Biochemist: The target is a GNAT family acetyltransferase from Bacillales, possibly just one domain of it.

Target sequence: MNKKDVLMIRITSKIISPSVRELLSYATSEAKIDQEYEQYAQASNRILYGFENAGTMVGCIGVEFLNASDCEIKHIAVSPTERGNGIGSKMVQFICEKHSLRNIFAETDKDAVDFYRKFRFKIISLGEKYPGVERFFCEYEIPNK

Starting minibinder: DEERRAFVRASLERFRRKAGRMIAAIERLRREGRDTEEAEELLRRFYRSVVRFLEEAGDPDAERIDAAIASLEARAR

Predicted complex (target, then binder):
Amino acid sequence: MNKKDVLMIRITSKIISPSVRELLSYATSEAKIDQEYEQYAQASNRILYGFENAGTMVGCIGVEFLNASDCEIKHIAVSPTERGNGIGSKMVQFICEKHSLRNIFAETDKDAVDFYRKFRFKIISLGEKYPGVERFFCEYEIPNK
Amino acid sequence: DEERRAFVRASLERFRRKAGRMIAAIERLRREGRDTEEAEELLRRFYRSVVRFLEEAGDPDAERIDAAIASLEARAR
């Protein structure tokens, strides 16, 4: 793989970049973006990664660790123009390898649950948190420990 | 030490809230007469991740949480 074509980077800047803000807008409400981004800067158990393709950041994945080998995906987003190219799956695989994960948890909505299903997460409905807002809990156990 | 204990307490409160929502979902499935085995397995794995968290922090509550998981598994059968 050519390093200048694809790069996973940890995002640590105090000031959120426009590209990261746009990506987070696909994974959380506009009103929450600044608060959620600040959590990655302040919490010792949270990491935000960016996926760059040819110098352009086109995806992000933010995780919160329950322990050294288990995490929850808090945010995962891919630019609309790059969807369908396996970037979401590559980001999940990256965190699995980088952190030697055993389990990944996620909570998501109806729009994103199919991504988790295709990655073979086990999924249960948590019911509607608000009228019309169904939430799903997802879990993936990494094969071979 | 004090900061670490505060972090553990805050984390456990968050984990308890998440587990509570999964328990409610399992109870709903039972009332609807639907299979709960997969949802119960997910809850057990979540609790085991919480036990791992406590073990890494050196927290004595890990044994109590293991006992709670075993009790949950017994009631699910």
């Amino acid at each position: 793989m050519n390093k200048k074509d694809v790069l996973m980077i940890r995002i640590t800047s105090k000031i959120i970049s426009p590209s990261v803000r746009e990506l987070l807008s696909y994974a959380t409400s506009e009103a929450k973006i600044d608060q959620e981004y600040e959590q990655y800067a302040q919490a010792s158990n949270r990491i935000l990664y960016g996926f760059e393709n040819a110098g352009t950041m086109v995806g992000c994945i933010g995780v919160e660790f329950l322990n050294a080998s288990d995490c929850e995906i808090k945010h995962i987003a891919v630019s609309p123009t790059e969807r369908g190219n396996g970037i979401g799956s590559k980001m999940v695989q990256f965190i699995c390898e980088k952190h030697s994960l055993r389990n990944i948890f996620a909570e998501t909505d109806k729009d994103a649950v199919d991504f988790y299903r295709k990655f073979r997460f086990k999924i249960i409905s948590l019911g509607e948190k608000y009228p019309g807002v169904e939430r799903f809990f997802c879990e993936y156990e990494i094969p071979n420990k | 030490d004090e900061e670490r204990r505060a972090f553990v307490r805050a984390s456990l409160e968050r984990f308890r809230r998440k587990a509570g929502r999964m328990i409610a979902a399992i109870e709903r499935l039972r009332r609807e007469g639907r299979d709960t085995e997969e949802a119960e397995e997910l809850l057990r794995r979540f609790y085991r991740s919480v036990v791992r968290f406590l073990e890494e922090a050196g927290d004595p509550d890990a044994e109590r949480i293991d006992a709670a998981i075993a009790s949950l598994e017994a009631r699910a059968r």

Structural biologist: All structures and outcomes here are computed predictions, so experiments could show different binding effects.

Biochemist: The first trial mutates the binder with F15W, R21F, R52M and F53Y. What do the original residues touch?

Structural biologist: Phe15 and Phe53 rest against target Leu66, and Arg52 against target Asn67. Arg21 forms a salt bridge with target Glu107 and touches its Leu126. The variant scores far below the start. Both replacement rings still reach Leu66, but Met52 only grazes the target, and Phe21 moves to target Lys129. Losing the salt bridge may contribute.

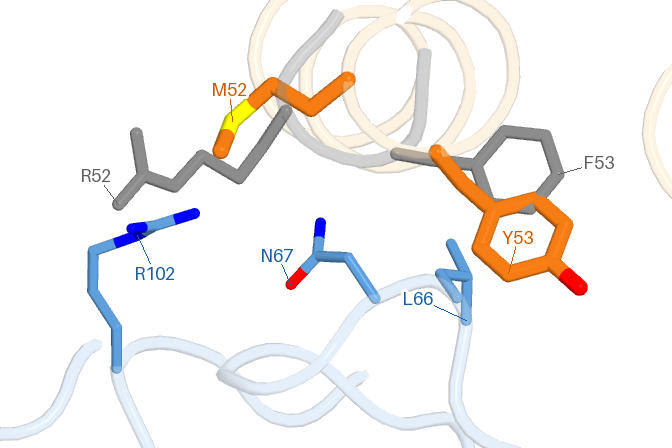
R52M and F53Y beside target Leu66, Asn67 and Arg102, with old side chains gray, new ones orange and target residues blue. Here and below, any dashes link polar atoms that lie close in one sampled model; some don't hold up in repeat predictions, and the text doesn't count them.

Biochemist: What about R21Q, L42K, R52M and E56D?

Structural biologist: Besides those same arginines, this replaces Leu42, which sits among target Lys122, Ile124, Phe137 and Glu139, and Glu56, which meets target Asn67 and Ala68. It scores far below the start, with no reliable placement on the target. Lysine may be unwelcome against that partly hydrophobic patch, though any of the mutations could be responsible.

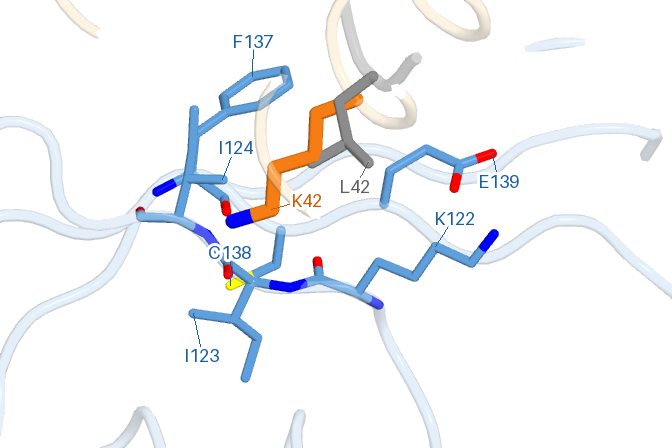
L42K overlaid on the earlier pose, near target Lys122, Ile124, Phe137 and Glu139.

Biochemist: And F7T with R52N?

Structural biologist: Phe7 brushes target Asn45, while Arg52 lies against target Asn67. The pair scores below the start. Asn52 keeps its contact, but Thr7 has no lasting partner. Binder Arg45 loses its salt bridge to target Glu141, and binder Arg14 approaches the target's positive Arg46 and Lys74, so the cost may be indirect.

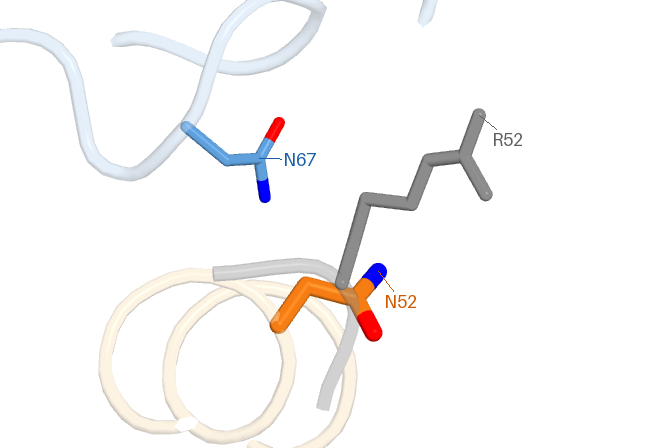
R52N beside target Asn67.

Biochemist: How do R28N and S49Y fare?

Structural biologist: Arg28 hydrogen-bonds to the backbone of target Ser125. Ser49 hydrogen-bonds to target Asn67 and Asp70, next to Phe105. Together the mutations score far below the start. Asn28 loses touch with the target, and Tyr49 bonds to target Asn103 and Glu139 instead. Those new bonds apparently cannot replace the original ones.

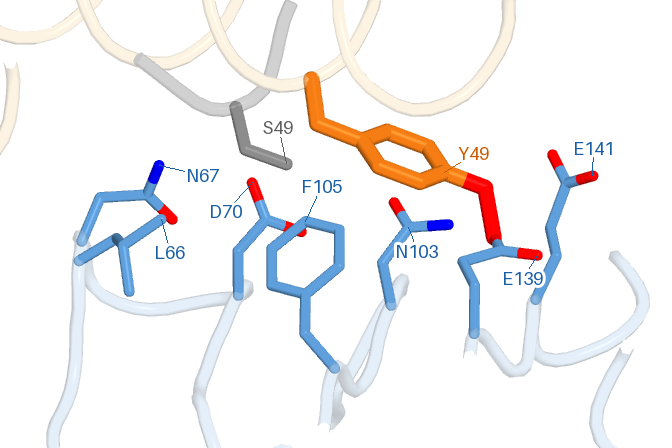
S49Y among target Asn67, Asp70, Asn103, Phe105 and Glu139.

Biochemist: What happens with K18Q and F46Y?

Structural biologist: Lys18 forms salt bridges with target Glu72 and Glu107 and touches its Phe137. Phe46 nestles against target Leu66, Phe105 and Phe137. This scores above the start and becomes the running best. Gln18 keeps Phe137 without the salt bridges, and Tyr46 preserves the ring's contacts. The contacts don't explain the gain or show which mutation supplies it.

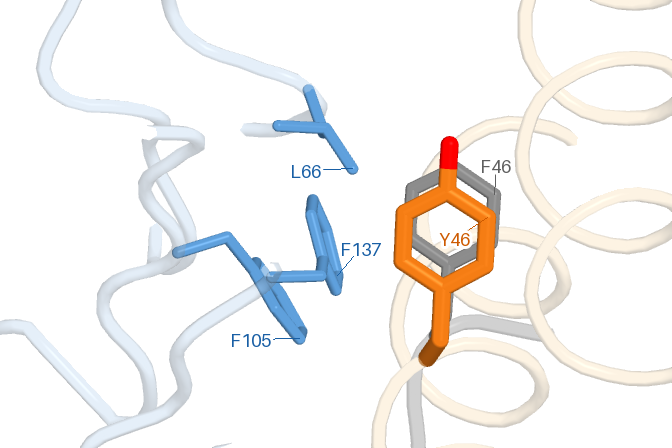
F46Y against target Leu66, Phe105 and Phe137.

Biochemist: Building on that, what do F15M and S49D do?

Structural biologist: Phe15 covers target Leu66, and Ser49 bonds to target Asn67 and Asp70. The result scores far below the running best, and its binding position is uncertain. An aspartate beside Asp70 would plausibly be repelled, while methionine gives up the ring's flat surface.

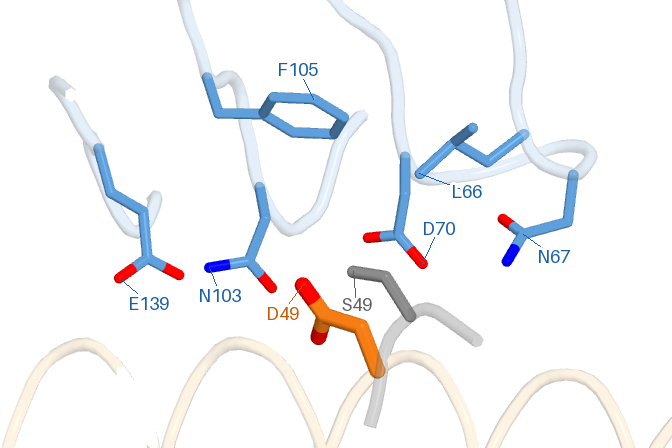
S49D near target Asn67, Asp70 and Phe105.

Biochemist: Next come A25F, R45M, Y46I and F53I.

Structural biologist: Ala25 touches target Leu126, and Arg45 lies along target Glu139 and pairs with Glu141. Tyr46 and Phe53 both meet target Leu66, with Tyr46 also reaching the two phenylalanines. Scoring far below the running best, this variant has no dependable pose. Removing rings and a salt bridge together probably strips away too much.

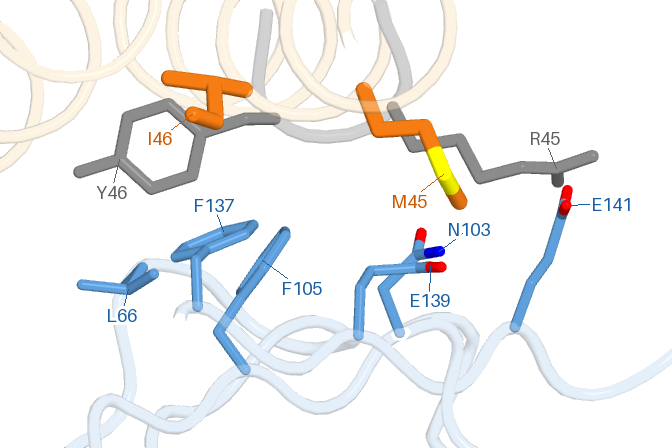
R45M and Y46I near target Leu66, Phe105, Phe137, Glu139 and Glu141.

Biochemist: What about E41P and E56D?

Structural biologist: Glu41 now has no consistent partner, whereas Glu56 touches target Asn67 and hydrogen-bonds to the backbone of Ala68. The trial scores below the running best. Pro41 makes no contact either, and the shorter Asp56 only skims that loop. Lost reach could matter, as could proline disrupting the binder's second helix.

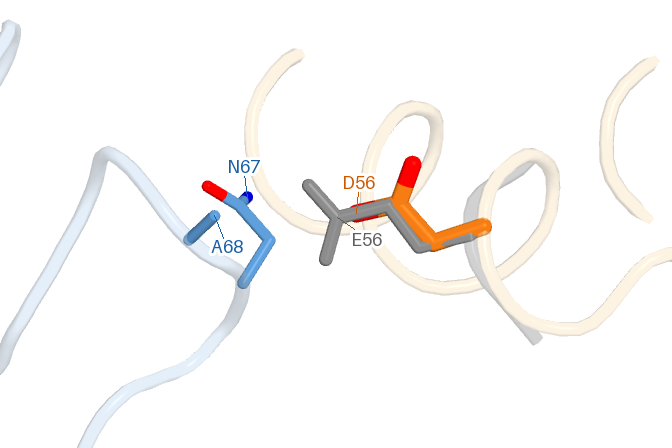
E56D beside target Asn67 and Ala68.

Biochemist: And L42I, R44K, Y47L and D61R?

Structural biologist: Leu42 contacts target Ile124, Phe137 and Glu139, and the others have no regular target contact. The combination scores above the running best and takes its place. Ile42 additionally reaches target Lys122 and Ile123, and binder Gln18 gains a hydrogen bond to target Glu107. Isoleucine's branching may suit these strands, but the other mutations, still out of contact, could help through the binder's fold.

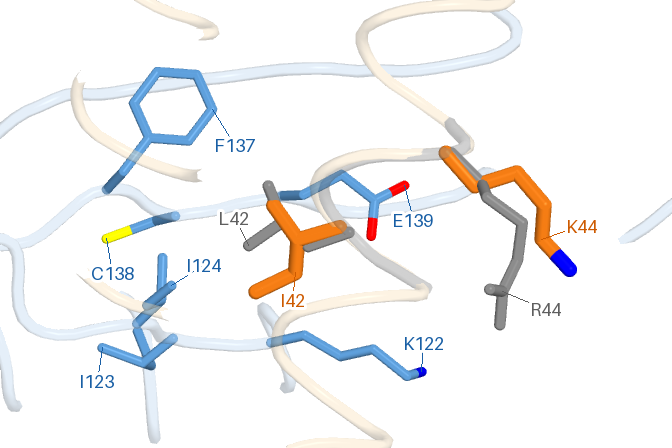
L42I and R44K, with target Lys122, Ile123, Ile124, Phe137 and Glu139.

Biochemist: From that design, what follows F15V, Y46D, R52N and E56D?

Structural biologist: Phe15 and Tyr46 share target Leu66, Arg52 now forms a salt bridge with target Asp70, and Glu56 holds the target's Ala68 backbone. The score lands far below the running best, without a trustworthy pose. Aspartate at 46 would put charge against the target's Leu66, Phe105 and Phe137, a likely penalty on top of shortening the other side chains.

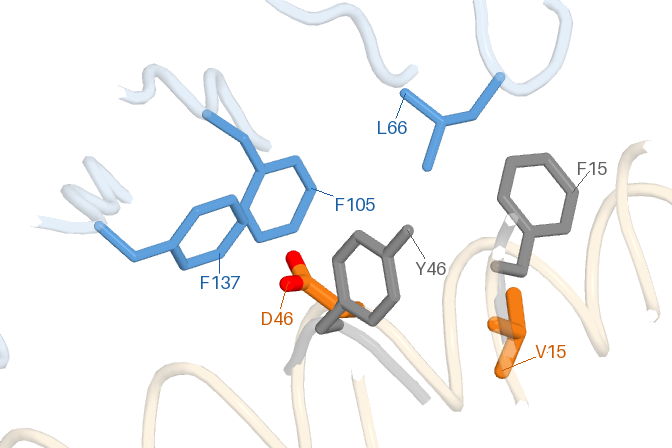
Y46D and F15V overlaid on the earlier pose, near target Leu66, Phe105 and Phe137.

Biochemist: How about F15Y, R28L, I42R and Y46W?

Structural biologist: Phe15, Ile42 and Tyr46 cover the target's hydrophobic patch, while Arg28 only brushes target Ser125 through Gly127. This scores far below the running best, and no convincing arrangement emerges. Arginine at 42, like lysine earlier, would bring positive charge near target Ile124 and Lys122, although neither substitution appears alone.

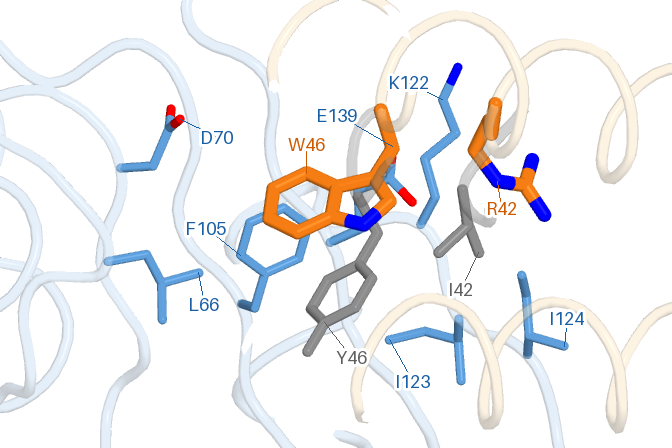
I42R and Y46W near target Leu66, Phe105, Lys122, Ile124 and Glu139.

Biochemist: What do V50I and D59A change?

Structural biologist: Neither Val50 nor the loop residue Asp59 steadily touches the target. The variant scores about level with the running best, which stays. The replacements also make no contact, and binder Phe7 slips off target Asn45 at little apparent cost.

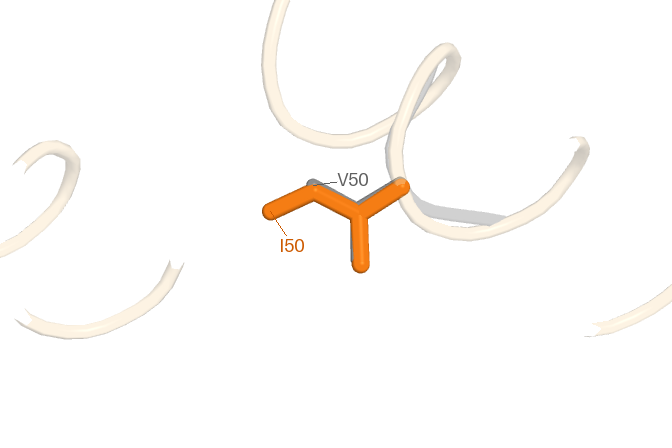
V50I, with no target residue close enough to draw.

Biochemist: And A67R with A74R?

Structural biologist: Both alanines sit in the binder's third helix, clear of the target. The score is essentially unchanged, so the running best stands. Neither arginine finds a target partner, which probably explains the indifference.

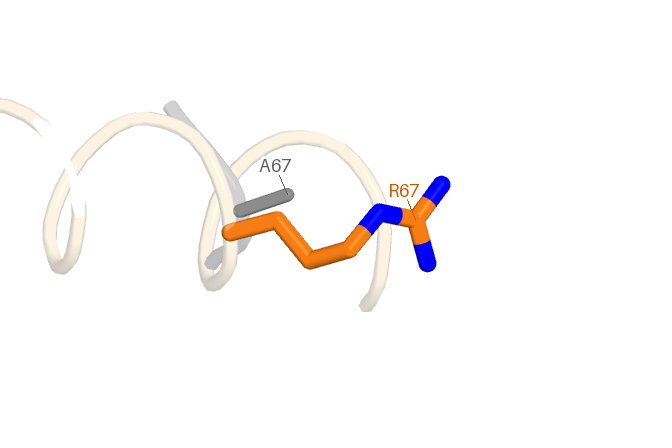
A67R, with no target residue near enough to show.

Biochemist: What about M22H and I42Y?

Structural biologist: Both Met22 and Ile42 touch target Phe137, and Ile42 also spans target Lys122 through Ile124. These mutations score far below the running best. His22 retains Phe137, while Tyr42 trades Lys122 and Ile123 for target Phe105. Binder Ala25 and Ala39 lose target Ile124, suggesting that the rings disturb the close fit.

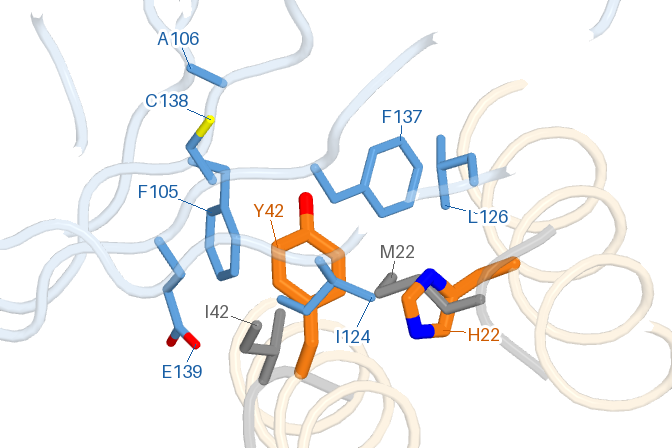
I42Y and M22H near target Phe105, Ile124, Phe137 and Glu139.

Biochemist: Next are A39I and Y46H.

Structural biologist: Ala39 meets target Ile124, and Tyr46 spans target Leu66, Phe105 and Phe137. The pair falls far below the running best. Ile39 keeps its partner, but His46 misses Leu66, and binder Gln18 loses target Glu107 and Phe137. Histidine may be too small and polar here, or isoleucine may crowd the interface.

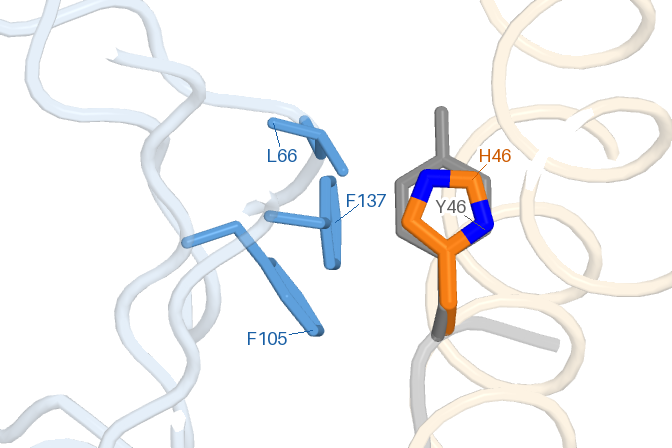
Y46H beside target Leu66, Phe105 and Phe137.

Biochemist: How do R21V, M22Y, A25P and E38W do?

Structural biologist: Arg21 pairs with target Glu107, while Met22, Ala25 and Glu38 touch target Phe137, Ile124 and Lys122, respectively. The variant scores far below the running best. The binder shifts: Val21 loses contact, Tyr22 bonds to Glu107, Pro25 meets target Leu126, and Trp38 meets Ile124. The missing salt bridge and a proline within the first helix are both plausible causes.

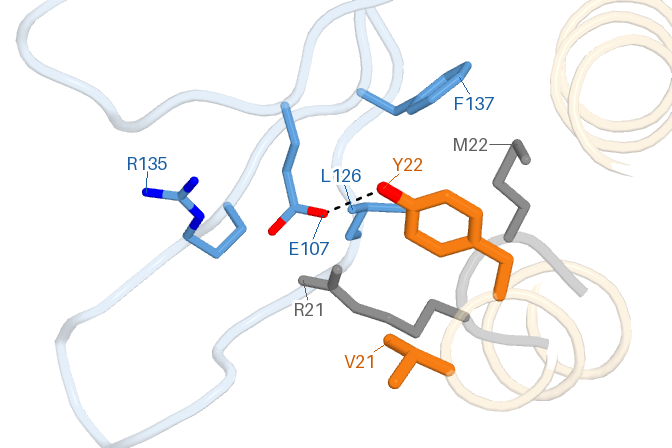
M22Y and R21V near target Glu107, Leu126, Arg135 and Phe137.

Biochemist: And I26Y with E38V?

Structural biologist: Ile26 grazes target Ile124, and Glu38 leans on target Lys122. This scores roughly even with the running best and isn't kept. Tyr26 has no stable contact, and Val38 makes only light ones. Binder Met22 and Glu41 pick up Ile124 and Lys122, perhaps compensating as binder Ala25 and Ala39 lose Ile124.

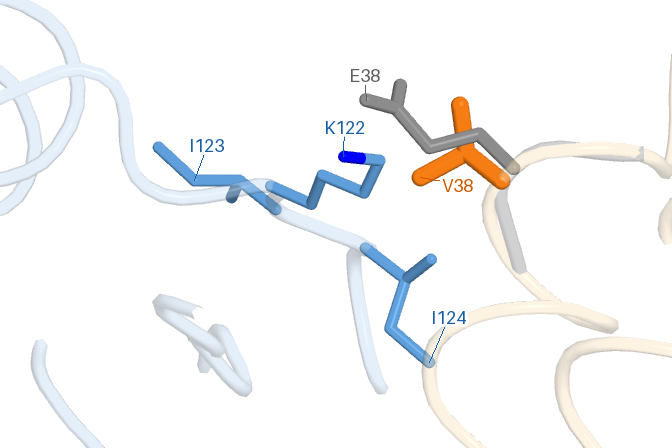
E38V beside target Lys122, Ile123 and Ile124.

Biochemist: What about Q18E, R21H, Y46W and R52M?

Structural biologist: Gln18 and Arg21 both engage target Glu107, Tyr46 covers the hydrophobic patch, and Arg52 pairs with target Asp70. The trial scores below the running best. Trp46 keeps the ring's contacts, but His21 and Met52 lose the arginines' salt bridges. Glu18 pairs with target Lys129 yet sits near the like-charged Glu107, so poorer charge matching seems likely.

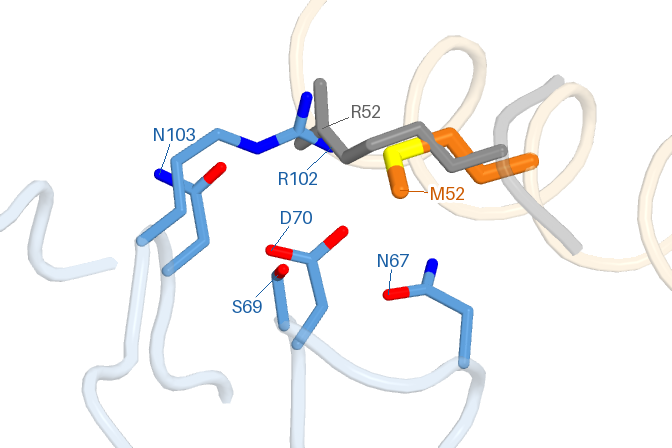
R52M near target Asn67, Asp70 and Arg102.

Biochemist: Which design is best overall?

Structural biologist: The one carrying K18Q, F46Y, L42I, R44K, Y47L and D61R. It scores far above the start, with a confidently predicted interface.

Final sequence: DEERRAFVRASLERFRRQAGRMIAAIERLRREGRDTEEAEEILKRYLRSVVRFLEEAGDPRAERIDAAIASLEARAR

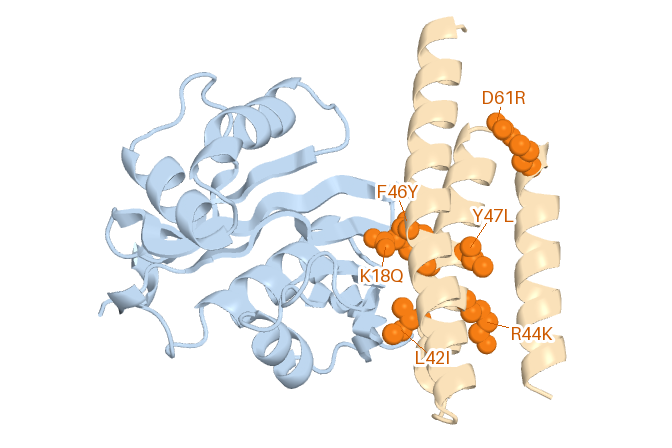
The final complex, with the target pale blue, the binder pale orange and side chains differing from the start as orange spheres.

Biochemist: So what does this target want from a binder?

Structural biologist: The predictions favor hydrophobic cover from the first two helices, though the mutations come in groups and individual preferences remain inferences. That means tyrosine or a similar ring at binder position 46 against target Leu66, Phe105 and Phe137, and phenylalanines at 15 and 53 over Leu66. It also means a branched aliphatic residue at 42 against target Ile124 and Phe137, with Met22 nearby.

Around that core, they favor binder Gln18 and Arg21 facing target Glu107, and binder Arg45 facing target Glu139 and Glu141. The binder's small Ser49 and long Arg52 suit target Asp70, while its Glu56 reaches the target's Ala68 backbone.

The predictions argue against charge at binder positions 42 and 46, bulky rings at 42 and 49, acids beside target Asp70 or Glu107, prolines within the contacting helices, and giving up the arginines' salt bridges.